The nanobody in this study covered a largely helical face of ParE, a plasmid stabilization system protein from Mucilaginibacter. Exposed phenylalanine and leucine side chains formed the middle of this surface, charged residues lined its edges, and a strand and the amino terminus ran along one side.

Target sequence: MIYEVIFRLKAEKDLEDIQDYYNKTLPILTDKFFLEFFGTMKFVEREPQLFQIRYQSIRIAPLYQFPYGIHYKEAKNKIIVYRVLHTKRYFK

Starting nanobody: QVQLVESGGGLVQPGGRLRLSCAASGFTSSIRYVQWYRQSPGTERELVAAITWSGSSTDYGDSVKGRFTISRDNAKTTVYLEMNSLKPEDTATYYCSAWVRVRRYWGRGTQVTVSS

The predicted pose of the binder on its target:
């Protein structure tokens, strides 16, 4: 019912960089980012096909309050998160 | 490694109240996000409430807004779910979940039964 989610090292680094970026500016934004990030992950882990494939079998679940997307793939009843990228970086 | 232990469930009459506790132990300094889920027999697990580890941002499922409050003890690694105006449809097993960096942990659950 709820898929196991595995983050690749680059995705984990992406999240650390985002955290560092917002912490330096205004820490409440870091909180709001992670609230929306994990809120979005609840849809990904229950309904991985909810978001359309965008490139190379990768789906993107967008955040709405922050200009980031969760780049992931479903494999063998697991969700593999490859990147968490700013909207200007989606296709690189 | 993080362990989550729920407590505070029980039998209560409609209109009553309960407070659930989720005690976290282990590498708790890396917890980012804590959620309460619930599941009734024959249904999917549903989000009840969520809180960021700093305690400053919360979210609630539509069916519990205004009745339930999630909070965190600043001095402890415990997250609470205050449940007021309980209804029979709130009967479920309640699960605590925590995101520790990028890994998710689940508690074993605590039963809440709302019945006359």
């Amino acid at each position: 019912m709820i898929y196991e989610v595995i983050f690749r090292l680059k995705a984990e680094k992406d999240l650390e960089d985002i955290q560092d970026y917002y912490n330096k500016t205004l820490p409440i934004l870091t909180d709001k980012f992670f609230l929306e990030f994990f809120g979005t992950m609840k849809f990904v882990e229950r309904e991985p096909q909810l978001f359309q494939i965008r490139y190379q079998s990768i789906r993107i679940a967008p955040l709405y309050q922050f200009p980031y997307g969760i780049h992931y793939k479903e494999a063998k009843n697991k969700i593999i998160v490859y990147r968490v990228l700013h909207t200007k970086r989606y296709f690189k | 490694q993080v362990q989550l232990v729920e407590s505070g469930g029980g039998l209560v009459q409609p209109g009553g109240r309960l407070r659930l506790s989720c005690a976290a132990s282990g590498f708790t300094s890396s917890i980012r996000y804590v959620q309460w889920y619930r599941q009734s027999p024959g249904t999917e697990r549903e989000l009840v409430a969520a809180i960021t580890w700093s305690g400053s941002s919360t979210d609630y499922g539509d069916s519990v807004k205004g009745r339930f409050t999630i909070s965190r003890d600043n001095a402890k690694t415990t997250v609470y779910l205050e449940m007021n105006s309980l209804k029979p449809e709130d009967t479920a097993t309640y699960y605590c979940s925590a995101w520790v960096r990028v890994r998710r942990y689940w508690g074993r659950g605590t039963q809440v039964t709302v019945s006359s």

The structures and effects on binding described here came from computational prediction, so they are plausible estimates rather than measurements. Residues are numbered sequentially along each chain, without an antibody numbering scheme. Each variant was built from, and compared with, the best design so far, called the incumbent.

## Variant 1: Val102Leu

The binder's Val102, in CDR3, rested against the target's Phe7 and Glu12. Lengthening it to leucine gave a poorer predicted binder. The variant could not be placed reliably on the target, so its contacts offered no explanation, and the starting design remained the incumbent.

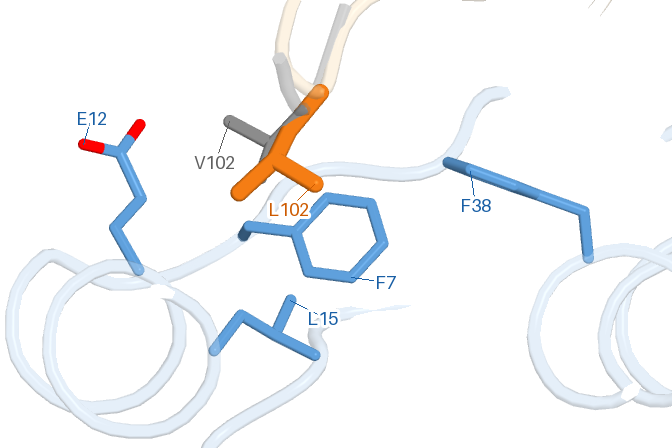
Val102Leu near the target's Phe7, Glu12, Leu15 and Phe38, with the old side chain gray, the new one orange and target residues blue. Only one of the repeated predictions is pictured each time, with dashes for its possible hydrogen bonds; a bond that most other predictions lack is treated as absent in the text.

## Variant 2: Thr52Arg and Arg101Tyr

In the binder's CDR2, Thr52 hydrogen-bonded to the target's Asp31 and lay against both it and Leu35. Arg101, in CDR3, only grazed the target's Glu12 and Phe38. With arginine at 52 and tyrosine at 101, the variant scored far below the incumbent. No dependable binding mode emerged. Arginine may have been too long for threonine's place, but the two substitutions could not be judged separately.

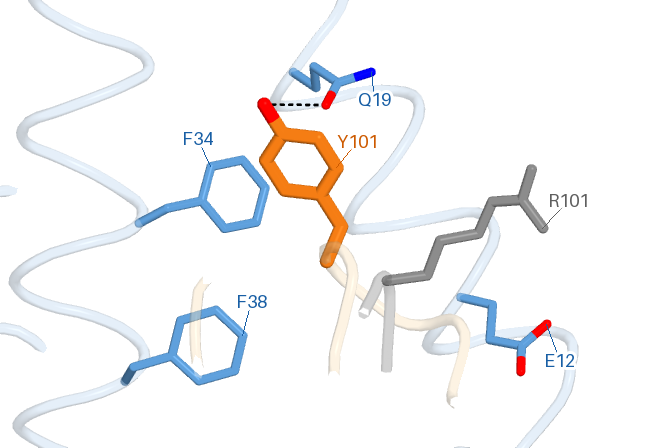
Arg101Tyr with the target's Glu12, Gln19, Phe34 and Phe38.

## Variant 3: Ser54Glu and Val102Tyr

Glutamate replaced the binder's Ser54, a CDR2 hydrogen-bond partner of the target's Asp31, and tyrosine replaced Val102 beside the target's Phe7 and Glu12. The variant scored about level with the incumbent and was not kept.

Glu54 hardly met Asp31, although the binder's Ser57 and Gly55 backbone now hydrogen-bonded to it. Tyr102 kept valine's partners and reached the target's Leu15. Elsewhere, the binder's Trp99 gained the target's Val5, while its Arg32 left the target's Phe34. Gains and losses may have cancelled.

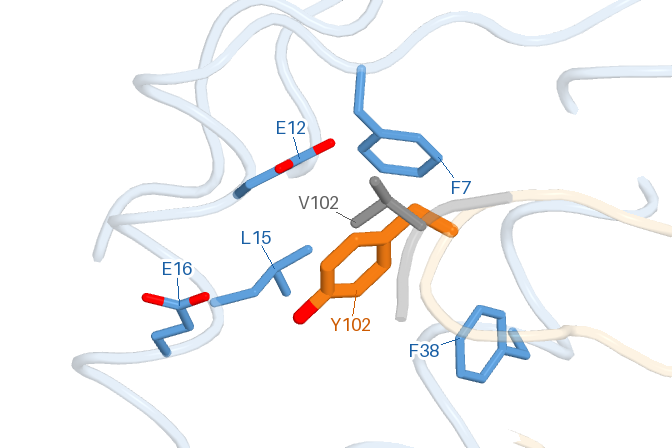
Val102Tyr with the target's Phe7, Glu12, Leu15, Glu16 and Phe38.

## Variant 4: Trp99Leu and Arg101Asp

The binder's Trp99, in CDR3, lay against the target's Phe7 and Phe38, and Arg101 brushed the target's Glu12 and Phe38. Changing them to leucine and aspartate produced a much poorer predicted binder, whose position on the target was uncertain. Lost aromatic surface or a new negative charge near Glu12 could each have contributed.

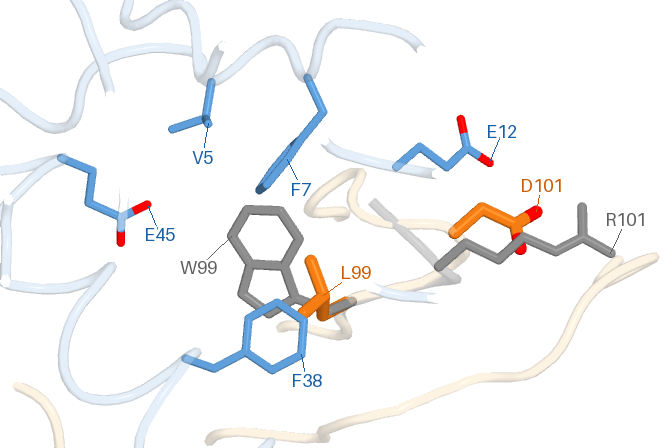
Trp99Leu and Arg101Asp, laid onto the earlier design's pose, with the target's Val5, Phe7, Glu12, Phe38 and Glu45.

## Variant 5: Trp99Phe and Arg104Asn

Here the binder's Trp99, against the target's Phe7 and Phe38, became phenylalanine, and Arg104 of CDR3, which formed a salt bridge with the target's Glu45, became asparagine. This variant was expected to be a far weaker binder. Its pose was unresolved, but a smaller ring and a missing positive charge were both plausible costs.

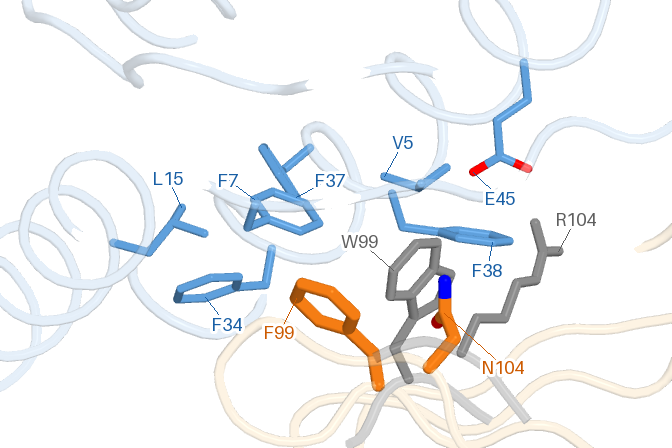
Trp99Phe and Arg104Asn with target residues including Val5, Phe7, Phe38 and Glu45.

## Variant 6: Ser54Asp

Aspartate took the place of the binder's Ser54, whose hydroxyl could donate a hydrogen bond to the target's Asp31. The single substitution scored far below the incumbent and left no trustworthy pose. Repulsion between the carboxylates was a likely cause. Glutamate had been tolerated here alongside Tyr102, perhaps because its longer side chain could hold the charge farther away.

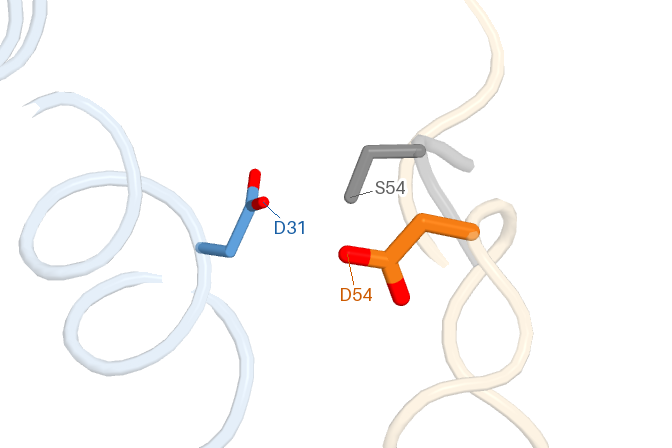
Ser54Asp with the target's Asp31.

## Variant 7: Trp99Phe and Arg104Tyr

Phenylalanine again replaced the binder's Trp99 beside the target's Phe7 and Phe38, while tyrosine replaced Arg104, the partner of the target's Glu45. The result was a poorer predicted binder with no settled placement. The drop was smaller than with asparagine at 104, so tyrosine may have been the more acceptable neutral residue in this pairing.

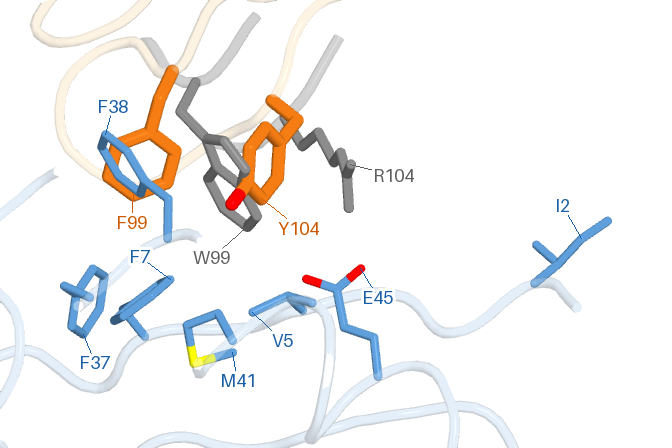
Trp99Phe and Arg104Tyr with target residues including Phe7, Phe38, Met41 and Glu45.

## Variant 8: Val102Gly and Arg104Trp

The binder's Val102, touching the target's Phe7 and Glu12, was cut back to glycine, and Arg104, paired with the target's Glu45, became tryptophan. The variant scored below the incumbent, and its docking was unreliable. Glycine offers no side chain for packing and tryptophan no charge for Glu45, so either could have been responsible.

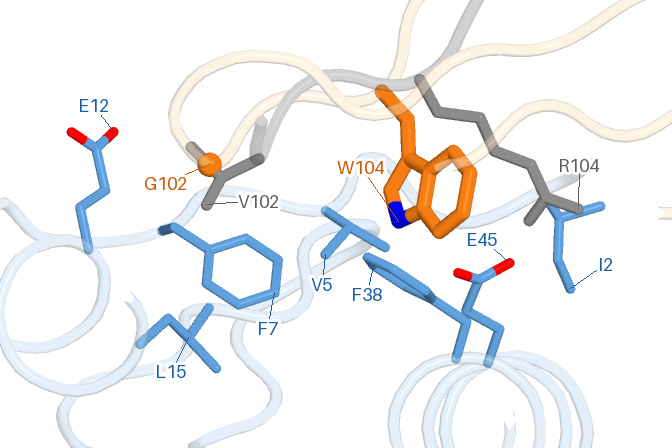
Val102Gly and Arg104Trp with target residues including Phe7, Glu12, Leu15 and Glu45.

## Variant 9: Leu47Gln

The binder's framework residue Leu47 leaned on the target's Lys42. With glutamine there, the variant was expected to be a much stronger binder, and it became the incumbent.

Gln47 still lay against Lys42, and the new contacts appeared elsewhere. The binder's Arg45 backbone hydrogen-bonded to the target's Arg46, its Ser57 bonded to the target's Asp31, and its Trp99 reached the target's Val5. A polar amide may have suited the lysine's surroundings better than leucine did, helping the whole nanobody settle, though the local contact alone did not explain so large a gain.

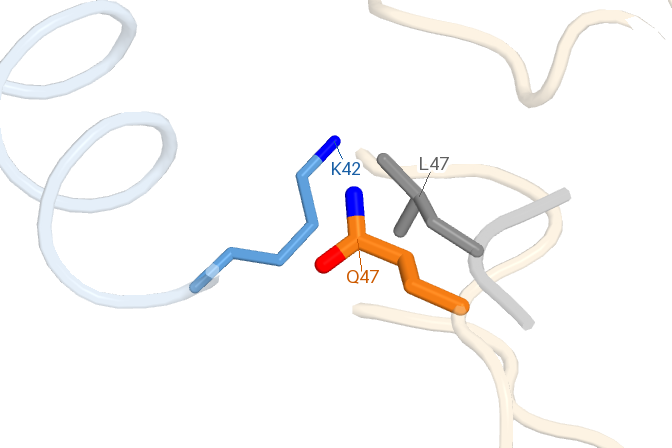
Leu47Gln with the target's Lys42.

## Variant 10: Thr52Val and Arg104Lys

Valine replaced the binder's Thr52, which hydrogen-bonded to the target's Asp31 and touched Leu35, and lysine replaced Arg104 opposite the target's Glu45. The variant scored above the incumbent, and both substitutions were carried forward.

Val52 gave up the hydrogen bond but nestled against the target's Asp31, Phe34 and Leu35, while Lys104 preserved the salt bridge. The binder's Arg32 lost a hydrogen bond to the target's Gln19. Added nonpolar packing or a better-fitting cation could have accounted for the gain.

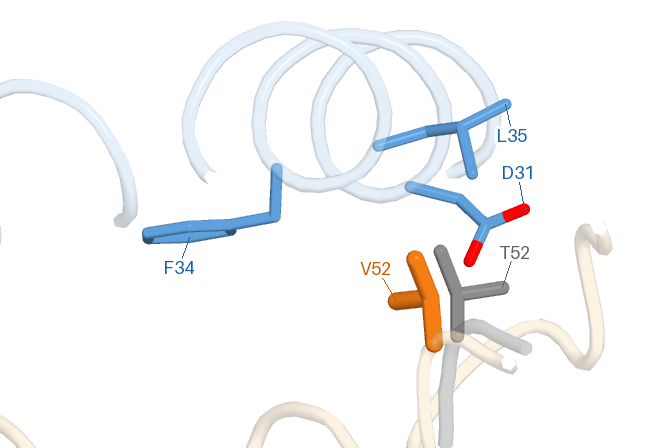
Thr52Val with the target's Asp31, Phe34 and Leu35.

## Variant 11: Arg101Gly

By this stage the binder's Arg101 formed salt bridges with the target's Glu12 and Glu16. Replacing it with glycine gave neither a better nor a poorer predicted binder, and arginine stayed. Gly101 made no lasting contact with the target. The salt bridges may have contributed little, as often happens when water competes for the charges, or glycine's flexibility may have compensated.

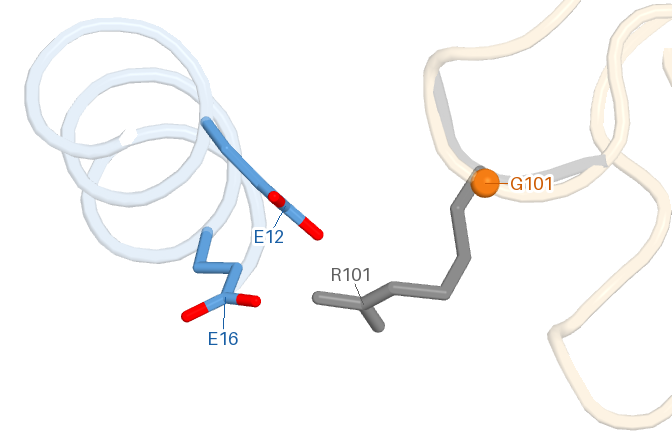
Arg101Gly with the target's Glu12 and Glu16.

## Variant 12: Val52Thr and Ser54Gly

The binder's Val52, against the target's Asp31, Phe34 and Leu35, reverted to threonine, and Ser54, now only skimming Asp31, became glycine. This pair was expected to make a weaker binder. Thr52 recovered its hydrogen bond to Asp31 but lost touch with Phe34, and Gly54 remained marginal. Reduced packing or a looser CDR2 loop could have been the cost.

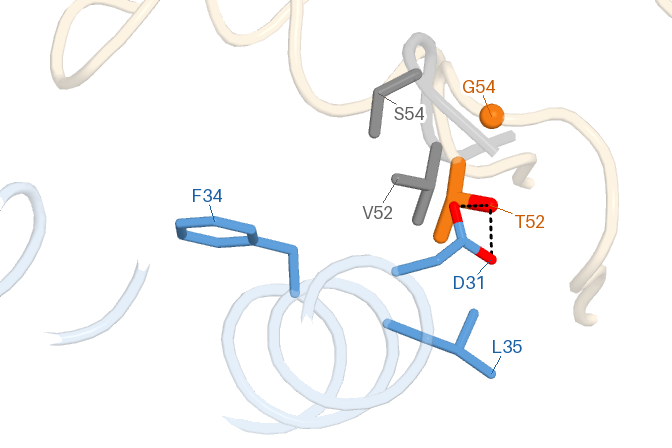
Val52Thr and Ser54Gly with the target's Asp31, Phe34 and Leu35.

## Variant 13: Gly55Phe and Lys104Gln

The binder's Gly55, in CDR2, hydrogen-bonded through its backbone to the target's Asp31, and Lys104 paired with the target's Glu45. Substituting phenylalanine and glutamine yielded a far poorer predicted binder.

Phe55 kept the backbone bond and added packing against the target's Pro27, Ile28 and Asp31, but Gln104 scarcely reached Glu45. The binder's Ser57, Arg101 and Trp106 also lost their respective contacts with the target's Leu35, Glu12 and Ile2. The missing charge, the bulky ring or both may have shifted the nanobody.

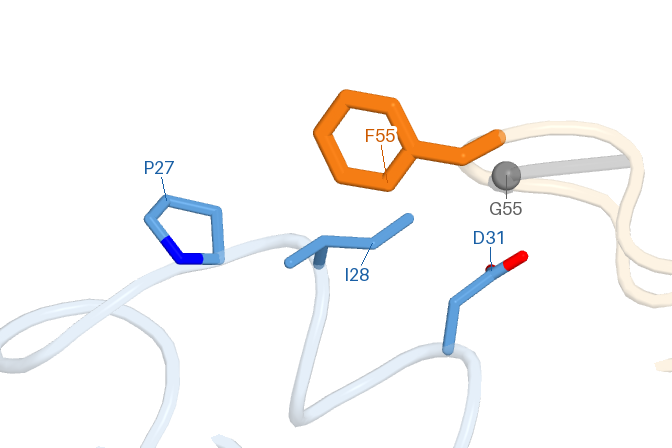
Gly55Phe with the target's Pro27, Ile28 and Asp31.

## Variant 14: Trp99Phe

The binder's Trp99, now spanning the target's Val5, Phe7 and Phe38, was changed to phenylalanine with no accompanying substitution. The variant scored far below the incumbent and had no credible pose. Aromatic character alone was apparently insufficient, and the patch probably needed the breadth of tryptophan's fused rings.

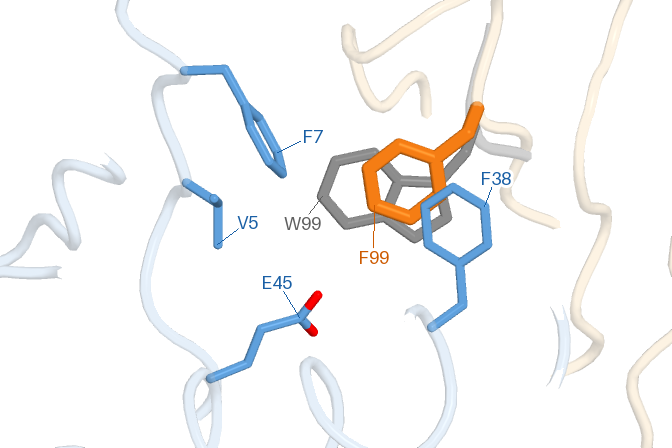
Trp99Phe with the target's Val5, Phe7, Phe38 and Glu45.

## Variant 15: Trp99Val

Valine was next tried in place of the binder's Trp99, over the same target residues, Val5, Phe7 and Phe38. A much weaker binder was expected, and its orientation could not be established. Although hydrophobic, valine was probably too small to cover this patch.

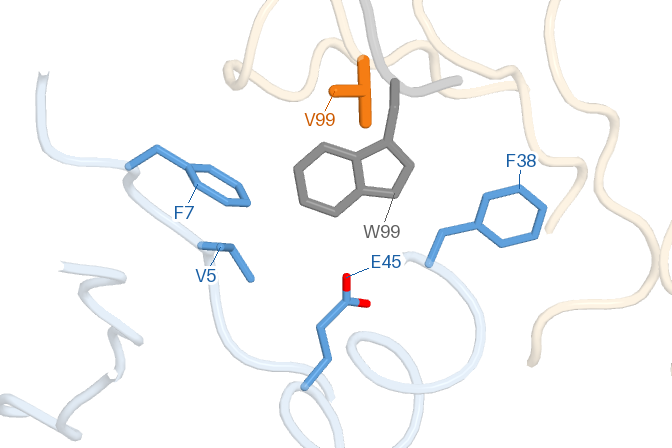
Trp99Val with the target's Val5, Phe7, Phe38 and Glu45.

## Variant 16: Arg101Phe

Phenylalanine replaced the binder's Arg101, the salt-bridge partner of the target's Glu12 and Glu16. The variant was a poorer predicted binder. Phe101 lay against the target's Glu12, Leu15 and Glu16, while the binder's Val52 lost the target's Phe34. Since glycine had been tolerated, the penalty more likely came from pressing a nonpolar ring against carboxylates than from losing the charge.

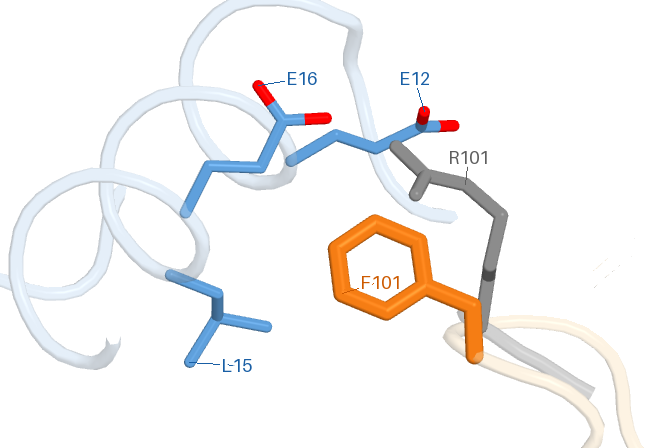
Arg101Phe with the target's Glu12, Leu15 and Glu16.

## Variant 17: Arg32Trp and Val52Thr

The binder's Arg32, in CDR1, rested on the target's Phe34 and Phe38, and Val52 on the target's Asp31, Phe34 and Leu35. With tryptophan at 32 and threonine at 52, the variant scored above the incumbent and replaced it.

Trp32 kept both phenylalanines and extended to the target's Leu15 and Gln19. Thr52 hydrogen-bonded to Asp31 while retaining all of valine's partners, and the binder's Arg101 added packing against the target's Glu16. A broad ring plausibly suited this largely nonpolar patch, although neither substitution was tested alone.

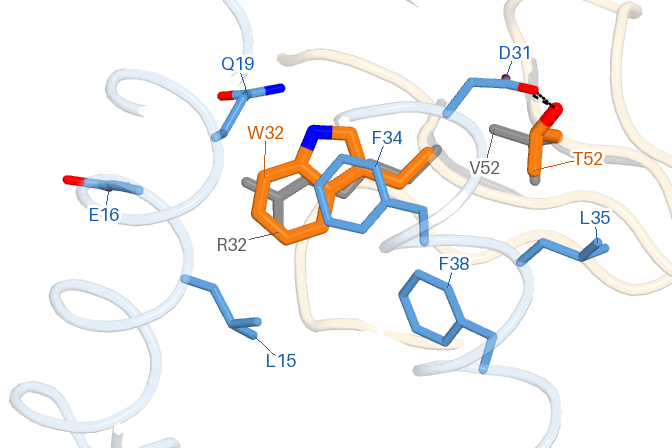
Arg32Trp and Val52Thr with target residues including Leu15, Gln19, Asp31, Phe34, Leu35 and Phe38.

## Variant 18: Trp99Gly and Val102Ile

Glycine replaced the binder's Trp99, which covered the target's Val5, Phe7 and Phe38, and isoleucine replaced Val102 beside the target's Phe7 and Glu12. The variant was expected to be a far weaker binder and found no convincing pose. Earlier results made the missing tryptophan the likelier cause, leaving isoleucine's own effect unknown.

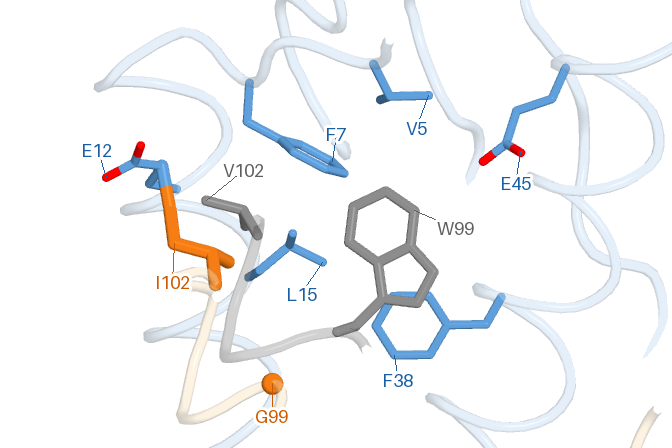
Trp99Gly and Val102Ile with target residues including Val5, Phe7, Glu12 and Phe38.

## Variant 19: Thr52Leu and Arg101Ser

The binder's Thr52, bonded to the target's Asp31 and touching Phe34 and Leu35, became leucine. Arg101, paired with the target's Glu12 and Glu16, became serine. Together they scored below the incumbent.

Leu52 kept the packing without the hydrogen bond, and Ser101 made only glancing contact with Glu12. The binder's Ser57 lost its hydrogen bonds to Asp31, and its Tyr33 lost the target's Leu35. Because valine at 52 and glycine at 101 had been acceptable, leucine's bulk may have displaced its neighbors, though serine could have contributed.

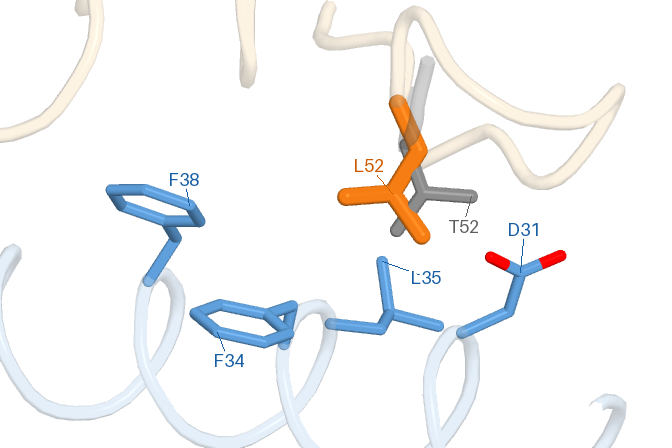
Thr52Leu with the target's Asp31, Phe34, Leu35 and Phe38.

## What the predictions favored

The best design was variant 17, a far better predicted binder than the start, with a confidently modelled interface. It carried Arg32Trp, Leu47Gln and Arg104Lys, position 52 having returned to threonine.

Final nanobody: QVQLVESGGGLVQPGGRLRLSCAASGFTSSIWYVQWYRQSPGTEREQVAAITWSGSSTDYGDSVKGRFTISRDNAKTTVYLEMNSLKPEDTATYYCSAWVRVRKYWGRGTQVTVSS

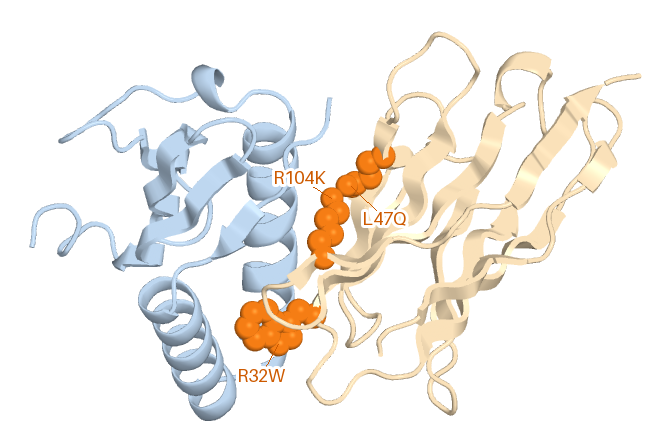
The final complex, with the target pale blue, the binder pale orange and side chains that differ from the start as orange spheres.

The predictions favored large aromatic side chains over the target's nonpolar center. The binder's Trp99 covered the target's Val5, Phe7 and Phe38, and every variant lacking it fared worse. Beside it, the binder's Trp32 spanned the target's Leu15, Gln19, Phe34 and Phe38, while its Tyr33 met the target's Leu35 and Phe38.

Around the target's Asp31, compact residues were favored: threonine or valine at binder position 52, and serines at 54 and 57 as hydrogen-bond partners. At the edges, the predictions preferred glutamine to leucine at binder position 47, facing the target's Lys42, the largest gain traceable to one substitution. They also favored a positive charge at 104 for the target's Glu45, although that position was only ever changed together with another. Arginine or glycine served at binder position 101, and valine remained at 102.

The single substitutions to avoid were a smaller side chain at binder position 99, aspartate at 54, phenylalanine at 101 and leucine at 102. On the less direct evidence of paired substitutions, the predictions also disfavored long side chains at 52 and neutral ones at 104.